# Mutating a nanobody against a Pseudooceanicola Rap1a domain protein

The starting design is a 120-residue nanobody (VHH) that sits against the helices and loops of a Rap1a immunity protein domain-containing protein from Pseudooceanicola.

Target: MCLRYGICGALLTAALALPASAGSRVYAGDEAAALRCAAEFSYSAHVLSRQGLMSDHHRQVATKTTYYLLEHHVSGSFEDKLGAYEGVLAGMPLDDPDRVRASVLRMAECEKRFLQQRP

Starting design: QVQLQESGGGLVQAGGSLRLSCAASGSIPSDGITGWYRQAPGKQRELLASIASGGGTMYADSVKDRFTISRDNAKNTVYLQINSLKPEDTAVYYCNSLARGRSFSTDEYWGQGTQVTVSS

Structure prediction before any mutation:
């Protein structure tokens, strides 16, 4: 799954790709929220796992959740989704000292919004 | 429900040490994260250290040489050892618990805080 959407451990380098060529589509509403949540799960799995603050179970579920949101909650071509997703990732700070709490609470919000009706 | 109670604060001279305790009154899930924060007058609350139930830790750069976070699962308690205290460490110290289940559903709890005052 990471290879198809290509972003897990390569957050900053992939997110610095030229989004103008891939990011012509602008998403709004629930789709924009799903894109932010997909990025949050990927980003949070990377950051928290590197610090030992996320179990292997939660890391694996977070990765699958990123894929699920992009597949089922964001419309458009693969290139449109990837470009928008990478743009969101580029705005996420890696070294925010309060990021641990923010990551945990944002993933919980995302689960409540998109995932309570799904296993 | 989880309630958190901080203890171990007080008045101490510069160079001294204190051990802060954060005791939880309920079960914290195996994937929970407990953090220590502080807030000095006129400043924003800042994260000092976090510890996951599995033992992983993270420290703010400003304190990583002097502070140590640890946990005692049998007592449901997380500790913050604060050494080589400086007047700039004067603040109310809070613990925070992020109680996660098997999914990402999370309950957040804060303690009421314990004052640490470091005299020069």
């Amino acid at each position: 799954m990471c290879l198809r959407y290509g972003i897990c451990g390569a957050l900053l380098t992939a997110a610095l790709a030229l989004p103008a060529s891939a990011g012509s589509r602008v998403y709004a509403g629930d789709e924009a929220a799903a894109l932010r949540c997909a990025a949050e799960f990927s980003y949070s799995a990377h950051v928290l796992s590197r610090q030992g603050l996320m179990s292997d179970h939660h890391r694996q579920v977070a990765t699958k959740t990123t894929y699920y949101l992009l597949e089922h909650h964001v419309s458009g071509s693969f290139e449109d989704k990837l470009g928008a997703y990478e743009g969101v990732l580029a705005g996420m700070p890696l070294d925010d000292p309060d990021r641990v709490r923010a990551s945990v609470l944002r993933m919980a919000e995302c689960e409540k919004r998109f995932l309570q009706q799904r296993p | 429900q989880v309630q958190l109670q901080e203890s171990g604060g007080g008045l101490v001279q510069a160079g001294g040490s204190l051990r802060l305790s954060c005791a939880a009154s309920g079960s914290i899930p195996s994937d929970g994260i407990t953090g220590w924060y502080r807030q000095a007058p006129g400043k924003q609350r800042e994260l000092l250290a976090s510890i996951a139930s599995g033992g992983g830790t993270m420290y703010a750069d400003s304190v990583k040489d002097r502070f140590t976070i640890s946990r005692d699962n049998a007592k449901n308690t997380v500790y913050l050892q604060i050494n080589s205290l400086k007047p700039e460490d004067t603040a109310v110290y809070y613990c925070n618990s992020l109680a996660r289940g098997r999914s990402f559903s999370t309950d957040e709890y804060w303690g009421q805080g314990t004052q640490v005052t470091v005299s020069s």

Numbering is sequential along each chain and follows no antibody scheme. The binder's CDR3 runs along target H57, H58, V104 and E111. CDR1 and CDR2 meet the target's Q51–S55 stretch, and the framework reaches target D98 and R101. All structures and binding outcomes are computed estimates, and none has been measured.

Each round mutates the incumbent, the best design so far. Mutations always refer to the binder.

## Round 1: D31N, G56Y, F104M

Binder D31 hydrogen-bonds to target S55 and H58, and G56 grazes the target's Q51–L53 loop. Binder F104 packs against target F41, H58, V61, A62, M107 and E111. The variant is predicted to be a much weaker binder than the starting design. It has no reliable pose, though losing the aromatic ring from a largely hydrophobic pocket is a plausible cost.

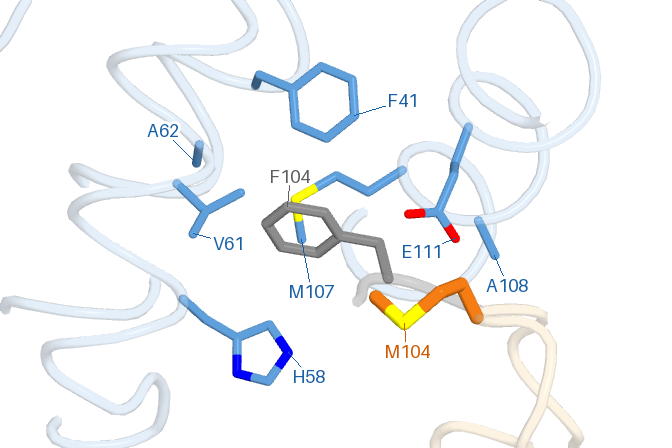
F104M on the earlier pose beside target F41, V61 and M107, with the old side chain gray, the new one orange and target residues blue. Only one of the repeated predictions is pictured each time, with dashes for its possible hydrogen bonds; the text follows the consensus of the predictions, so the two can differ.

## Round 2: D31E, A52H, R100F

Binder D31 bonds to target S55 and H58, A52 touches target L53, and R100 bonds to that leucine's backbone while resting on target V104. Taken together, the mutations appear to favor binding in the model, and the variant becomes the incumbent.

Binder E31 keeps the hydrogen bonds, H52 spreads across target L53, M54 and S55, and F100 packs on target H58 and V104. Binder I33 and S50 also reach target L53. Broader packing probably outweighs the lost backbone bond, although no mutation is isolated.

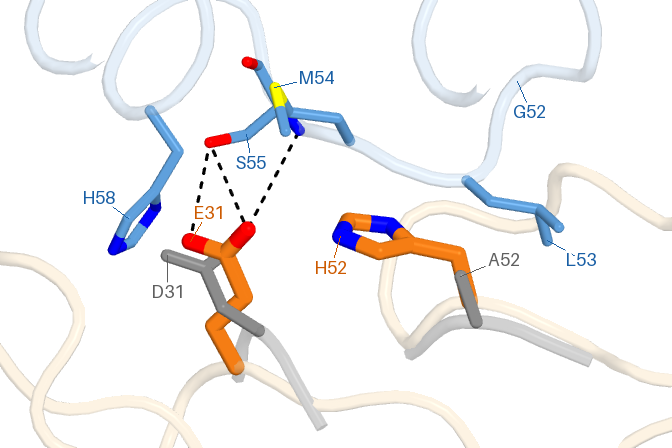
A52H and D31E beside target L53, M54, S55 and H58.

## Round 3: I33Y, L98P, S103R

Binder I33 lies against target L53 and V100, L98 against target R101 and V104, and S103 hydrogen-bonds to target H58 and E111. With these mutations, predicted binding suffers badly. The complex cannot be placed with confidence. Proline may distort CDR3, and the larger residues may crowd the interface.

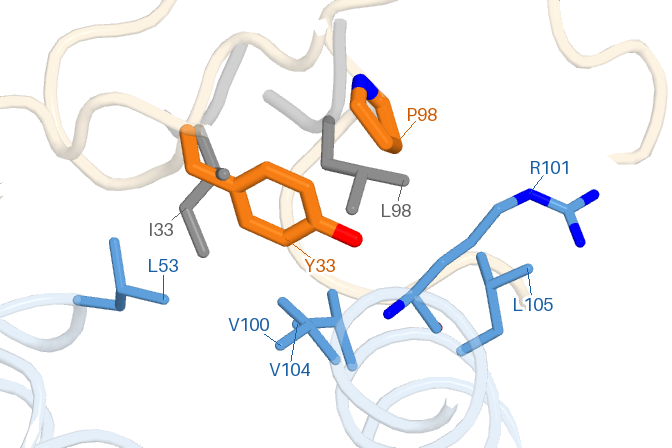
I33Y and L98P on the earlier pose, near target L53, V100, R101 and V104.

## Round 4: S50L, G101M

Binder S50 touches target L53, and the backbone of binder G101 bonds to target H58. The modelled effect is to reduce binding relative to the incumbent. Binder L50 contacts target V100 instead, M101 only brushes target H58, and binder R102 loses its bond to target H57. Glycine may be what lets CDR3 approach this helix closely.

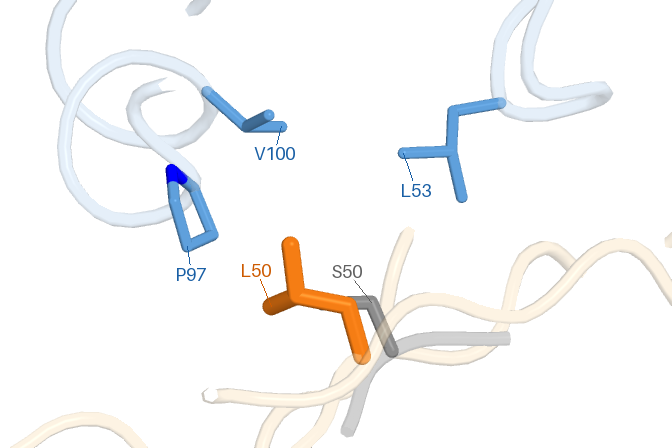
S50L beside target L53, P97 and V100.

## Round 5: E31H, G56S, R102L

Binder E31 bonds to target S55 and H58, G56 skims the target's Q51–L53 loop, and R102 bonds through its backbone to target H57. In the computational screen, this set is predicted to weaken binding sharply. No dependable pose emerges, but removing the carboxylate at binder position 31 may contribute.

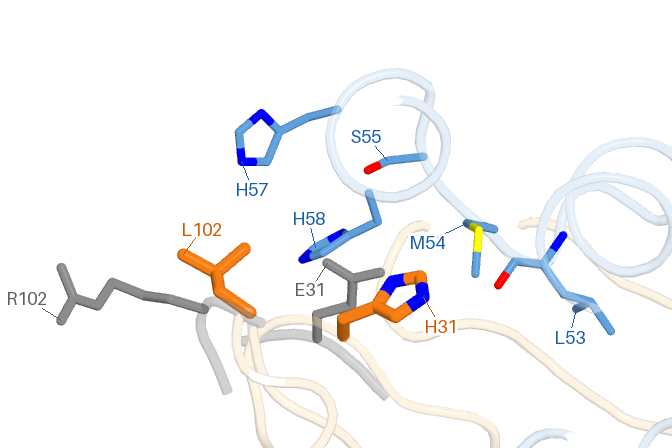
E31H and R102L near target S55, H57 and H58.

## Round 6: E31S, S103N, F104H

Binder E31 and S103 both bond to target H58, and F104 fills the pocket around target F41 and M107. When these mutations enter the incumbent, predicted binding declines. The nanobody adopts a different pose: its S31 backbone bonds to target Y85, H104 packs on target Y67, and N103 has no steady partner. A smaller, more polar ring may hold the original pocket poorly.

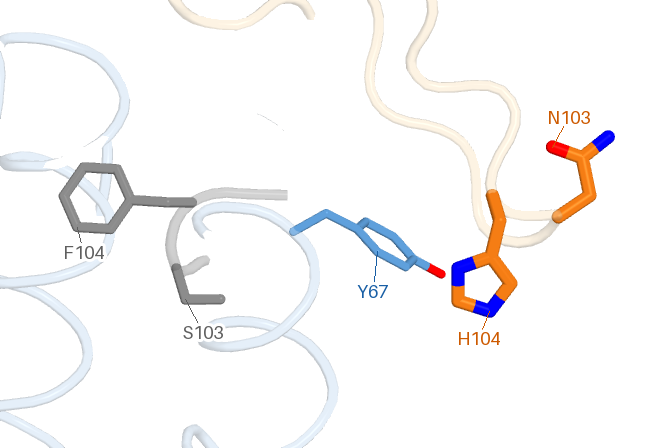
F104H and S103N with target Y67, the old binder laid onto the new pose.

## Round 7: L98P, F100S, S105G

Binder L98 and F100 both cover target V104, and the S105 backbone bonds to target E111. This variant is predicted to bind far more weakly than the incumbent. Its placement is uncertain. The mutations plausibly strip hydrophobic cover from target V104 and alter the shape of CDR3.

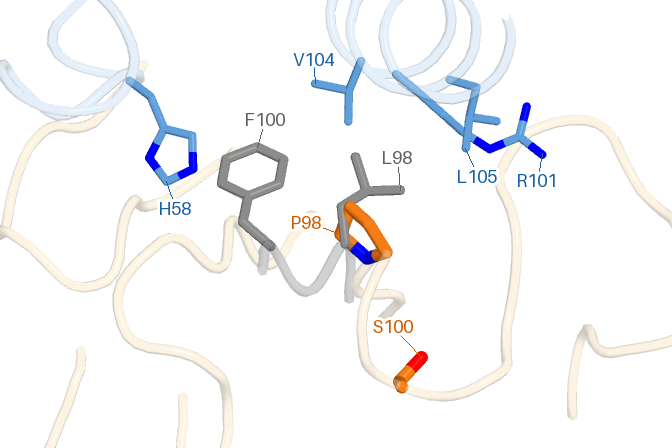
L98P and F100S on the earlier pose, near target H58, R101 and V104.

## Round 8: E31D, S105N

Binder E31 bonds to target S55 and H58, and the S105 backbone to target E111. As a pair, the mutations appear to favor modelled binding, and both are carried forward. The restored D31 keeps its hydrogen bonds and also packs on target H58, while binder N105 makes only marginal contact with target E111. The shorter acid may fit more snugly, but the contacts do not clearly explain the gain.

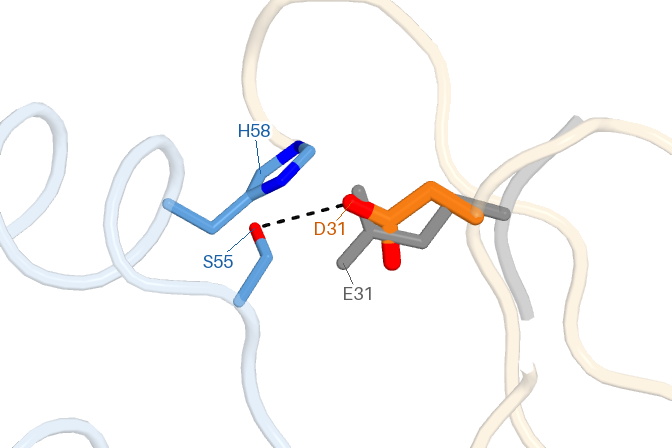
E31D beside target S55 and H58.

## Round 9: D31Y, R102G, S103G

Binder D31, R102 and S103 hydrogen-bond around target S55, H57 and H58, with S103 also reaching target E111. Here, predicted binding suffers heavily. The model finds no convincing arrangement. Tyrosine removes the acid, and consecutive glycines probably make CDR3 too flexible.

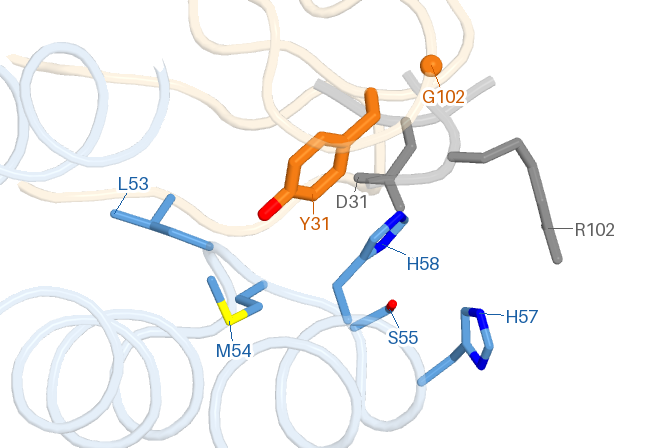
D31Y and R102G near target S55, H57 and H58.

## Round 10: I33T, G101T, F104Y

Binder I33 packs on target L53 and V100, G101 bonds to target H58, and F104 occupies the pocket. The computed effect is a large reduction in binding.

Binder T33 scarcely reaches target L53, and T101 has no stable contact. Binder Y104 touches target V61 and E111 but loses the rest of the pocket, including target F41 and M107. The added hydroxyl may be unwelcome there, or the threonines may displace the loops.

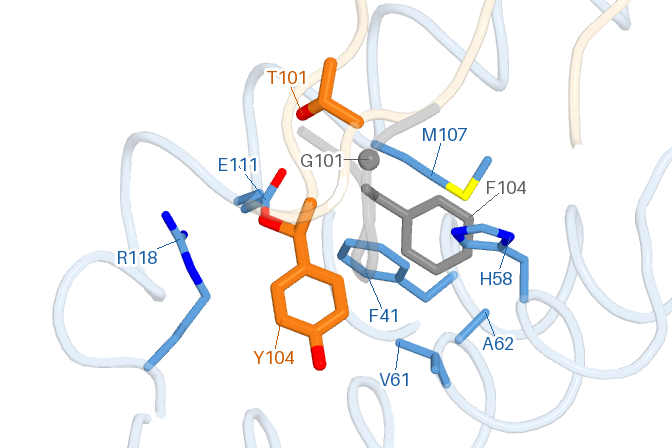
F104Y and G101T near target F41, H58, V61, M107 and E111.

## Round 11: L98D, F100T

Binder L98 contacts target R101 and V104, and F100 contacts target H58 and V104. The screen predicts that these mutations weaken binding greatly, and it yields no trustworthy pose. Aspartate could in principle pair with target R101, but nonpolar cover over target V104 seems to matter more.

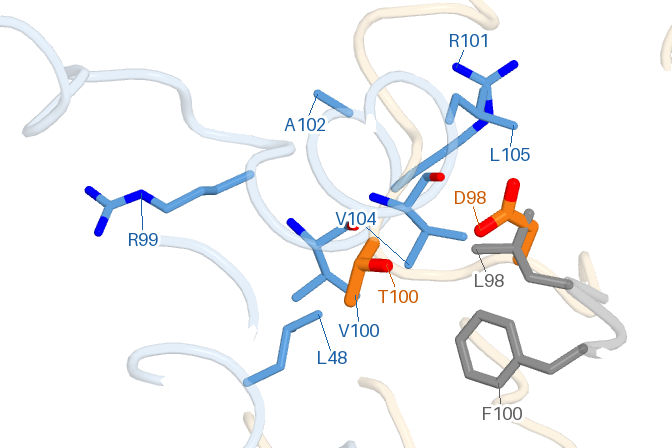
F100T and L98D on the earlier pose, near target R101, V104 and L105.

## Round 12: R102N, S103N

The backbones of binder R102 and S103 bond to target H57 and H58 respectively, and S103 also bonds to target E111. When both become asparagine, predicted binding holds steady, and the incumbent is retained. Both backbone bonds survive, while N103 trades the bond to target E111 for packing on target R118. The tolerance probably reflects contacts made largely by the main chain.

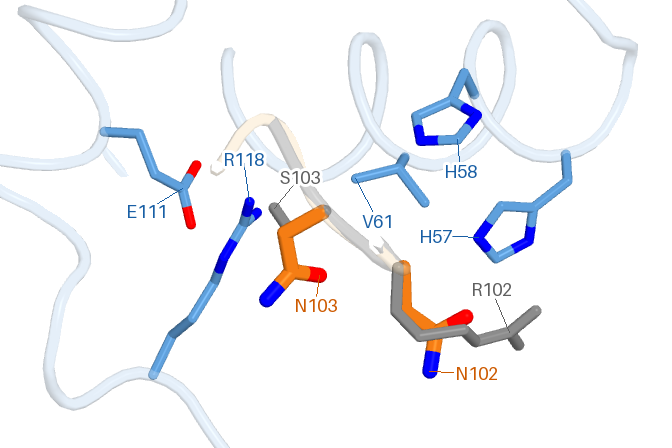
S103N and R102N beside target H57, H58, E111 and R118.

## Round 13: L98Y, S103H

Binder L98 rests on target R101 and V104, and S103 bridges target H58 and E111. The resulting variant is expected to be much the weaker binder. No pose is well supported, though either ring could be too bulky for its site.

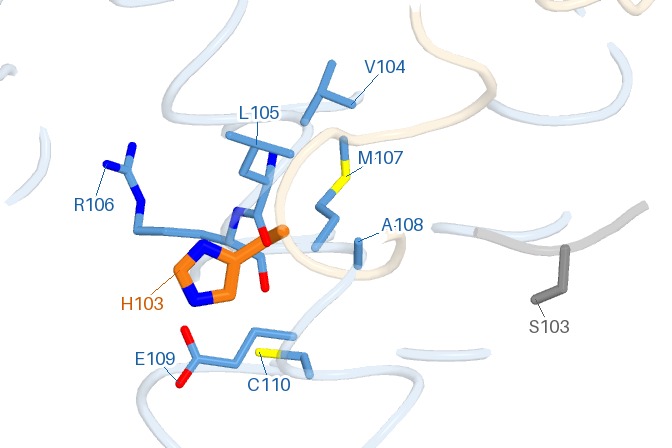
S103H on the earlier pose, with target V104 through C110.

## Round 14: N96Y, E108Q

Binder N96 lightly touches target R101, with which binder E108 forms a salt bridge. Together, the mutations appear to disfavor binding strongly in the model. The binding geometry is unresolved. Glutamine removes the charge pairing, but tyrosine's bulk could also be responsible.

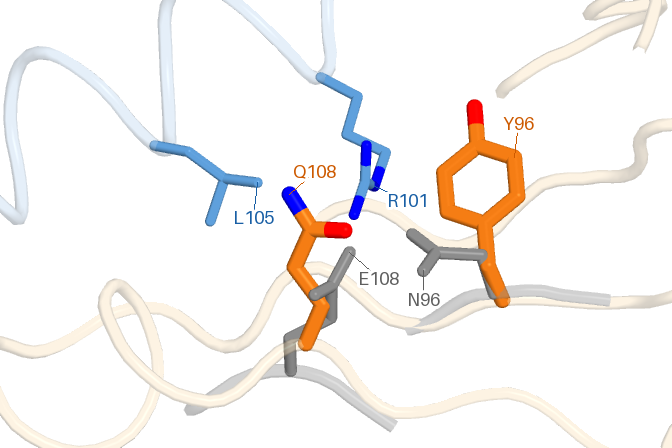
E108Q and N96Y on the earlier pose, near target R101 and L105.

## Round 15: L98W, S103G, F104L

Binder L98 covers target R101 and V104, S103 bonds to target H58 and E111, and F104 sits in the pocket. With this set, computed binding suffers severely, and no credible complex forms. Hydrophobicity alone may be insufficient, since tryptophan could overfill one site while leucine underfills the other.

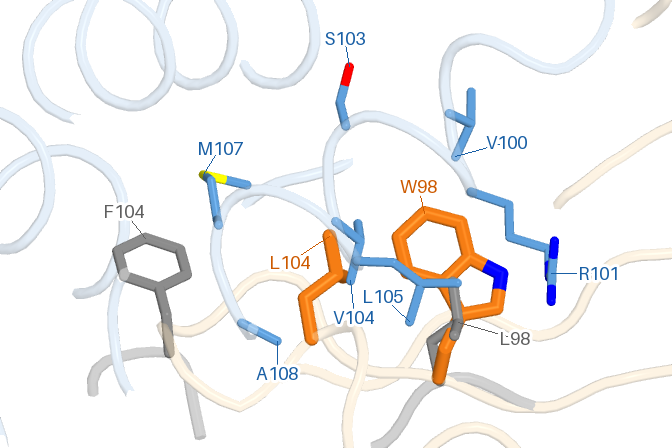
F104L and L98W on the earlier pose, near target R101, V104 and M107.

## Round 16: M58L, R102N, T106I

Binder M58 grazes target Q51, L53 and V100, the R102 backbone bonds to target H57, and T106 touches target V104. The predicted effect is to improve binding, and the variant becomes the incumbent.

Binder L58 packs on target Q51 and L53, N102 keeps the backbone bond, and I106 covers target V104 and A108. Because R102N belongs to a neutral pair in round 12, the added nonpolar packing is the likelier cause, though this is not isolated.

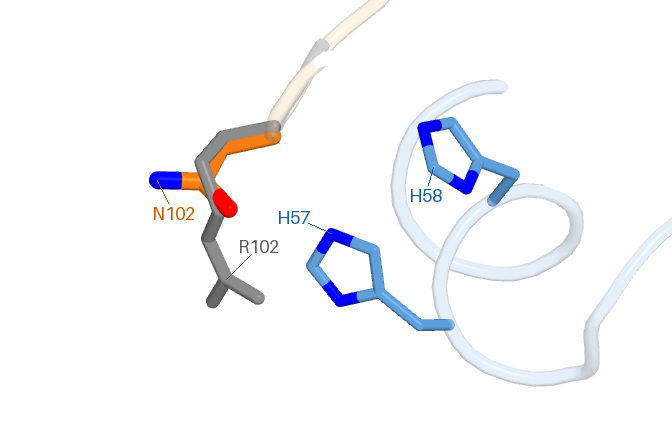
R102N beside target H57 and H58.

## Round 17: G101Y, N102K, F104W

The backbones of binder G101 and N102 bond to target H58 and H57, beside the pocket holding F104. The screen predicts a steep loss of binding. Binder W104 keeps most pocket contacts, but Y101 and K102 have no steady partners. Binder Y37 also loses target D98, and S103 its bond to target E111. Added bulk probably pushes CDR3 out of position.

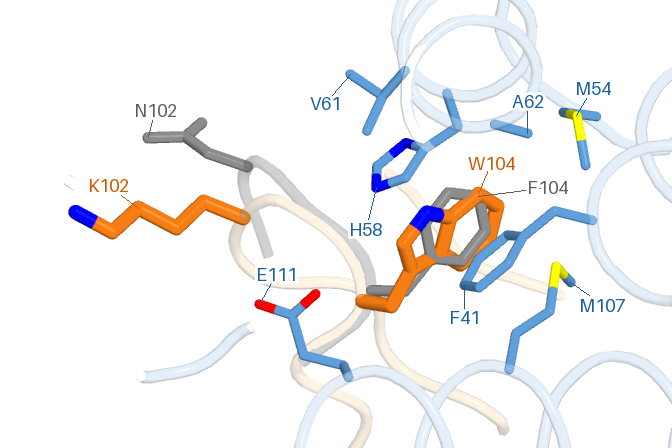
F104W and N102K near target F41, M54, H58 and M107.

## Round 18: D31W, G56N, N105I

Binder D31 bonds to target S55 and H58, G56 lies at the edge of the target's Q51–L53 loop, and N105 brushes target E111. When these mutations are introduced, predicted binding declines drastically. The pose is indeterminate, though tryptophan seems ill-suited to the acid's polar site.

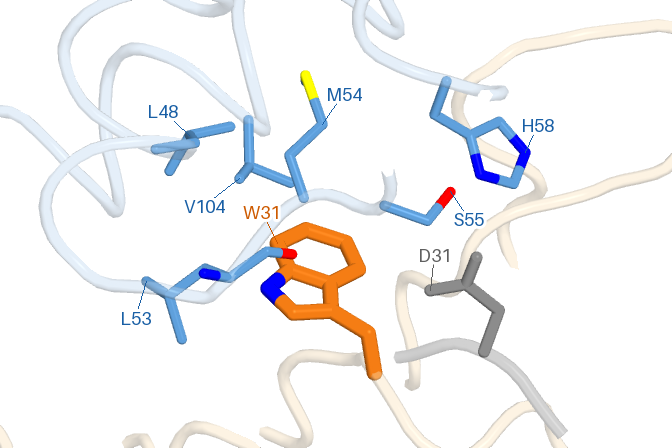
D31W near target L53, S55 and H58.

## The best design

The round 16 design is the overall best, with a confidently modelled interface and far better predicted binding than the start. It carries A52H, M58L, R100F, R102N, S105N and T106I.

Final design: QVQLQESGGGLVQAGGSLRLSCAASGSIPSDGITGWYRQAPGKQRELLASIHSGGGTLYADSVKDRFTISRDNAKNTVYLQINSLKPEDTAVYYCNSLAFGNSFNIDEYWGQGTQVTVSS

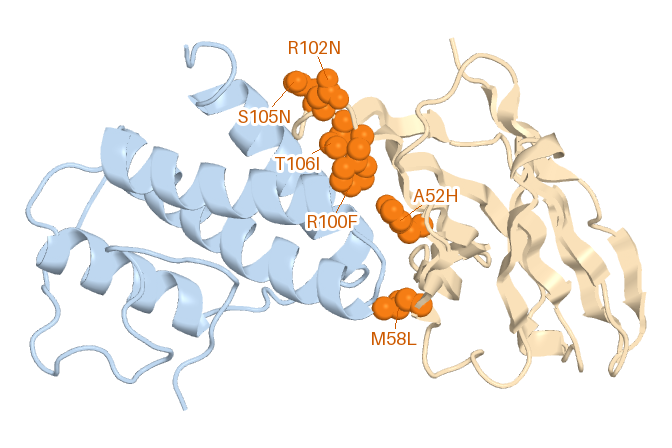
The final complex, with the target pale blue, the binder pale orange and side chains that differ from the start as orange spheres.

## What this target wants from a binder

The predictions favor phenylalanine at binder position 104, in the pocket lined by target F41, M54, H58, V61, A62 and M107. They favor nonpolar cover over target V104 from binder L98, F100 and I106, and packing around target L53 from binder I33, S50, H52 and L58.

The favored polar contacts are an acid at binder position 31 facing target S55 and H58, and backbone bonds from binder positions 101–103 to target H57 and H58. Glycine suits position 101, arginine or asparagine 102, and serine or asparagine 103. Binder E108 pairs with target R101, and binder Y37 bonds to target D98.

The predictions argue against replacing binder G101, F104 or L98, removing the acid at 31 or 108, or putting small polar residues at 100. Every round combines mutations, so these are preferences inferred from groups of changes.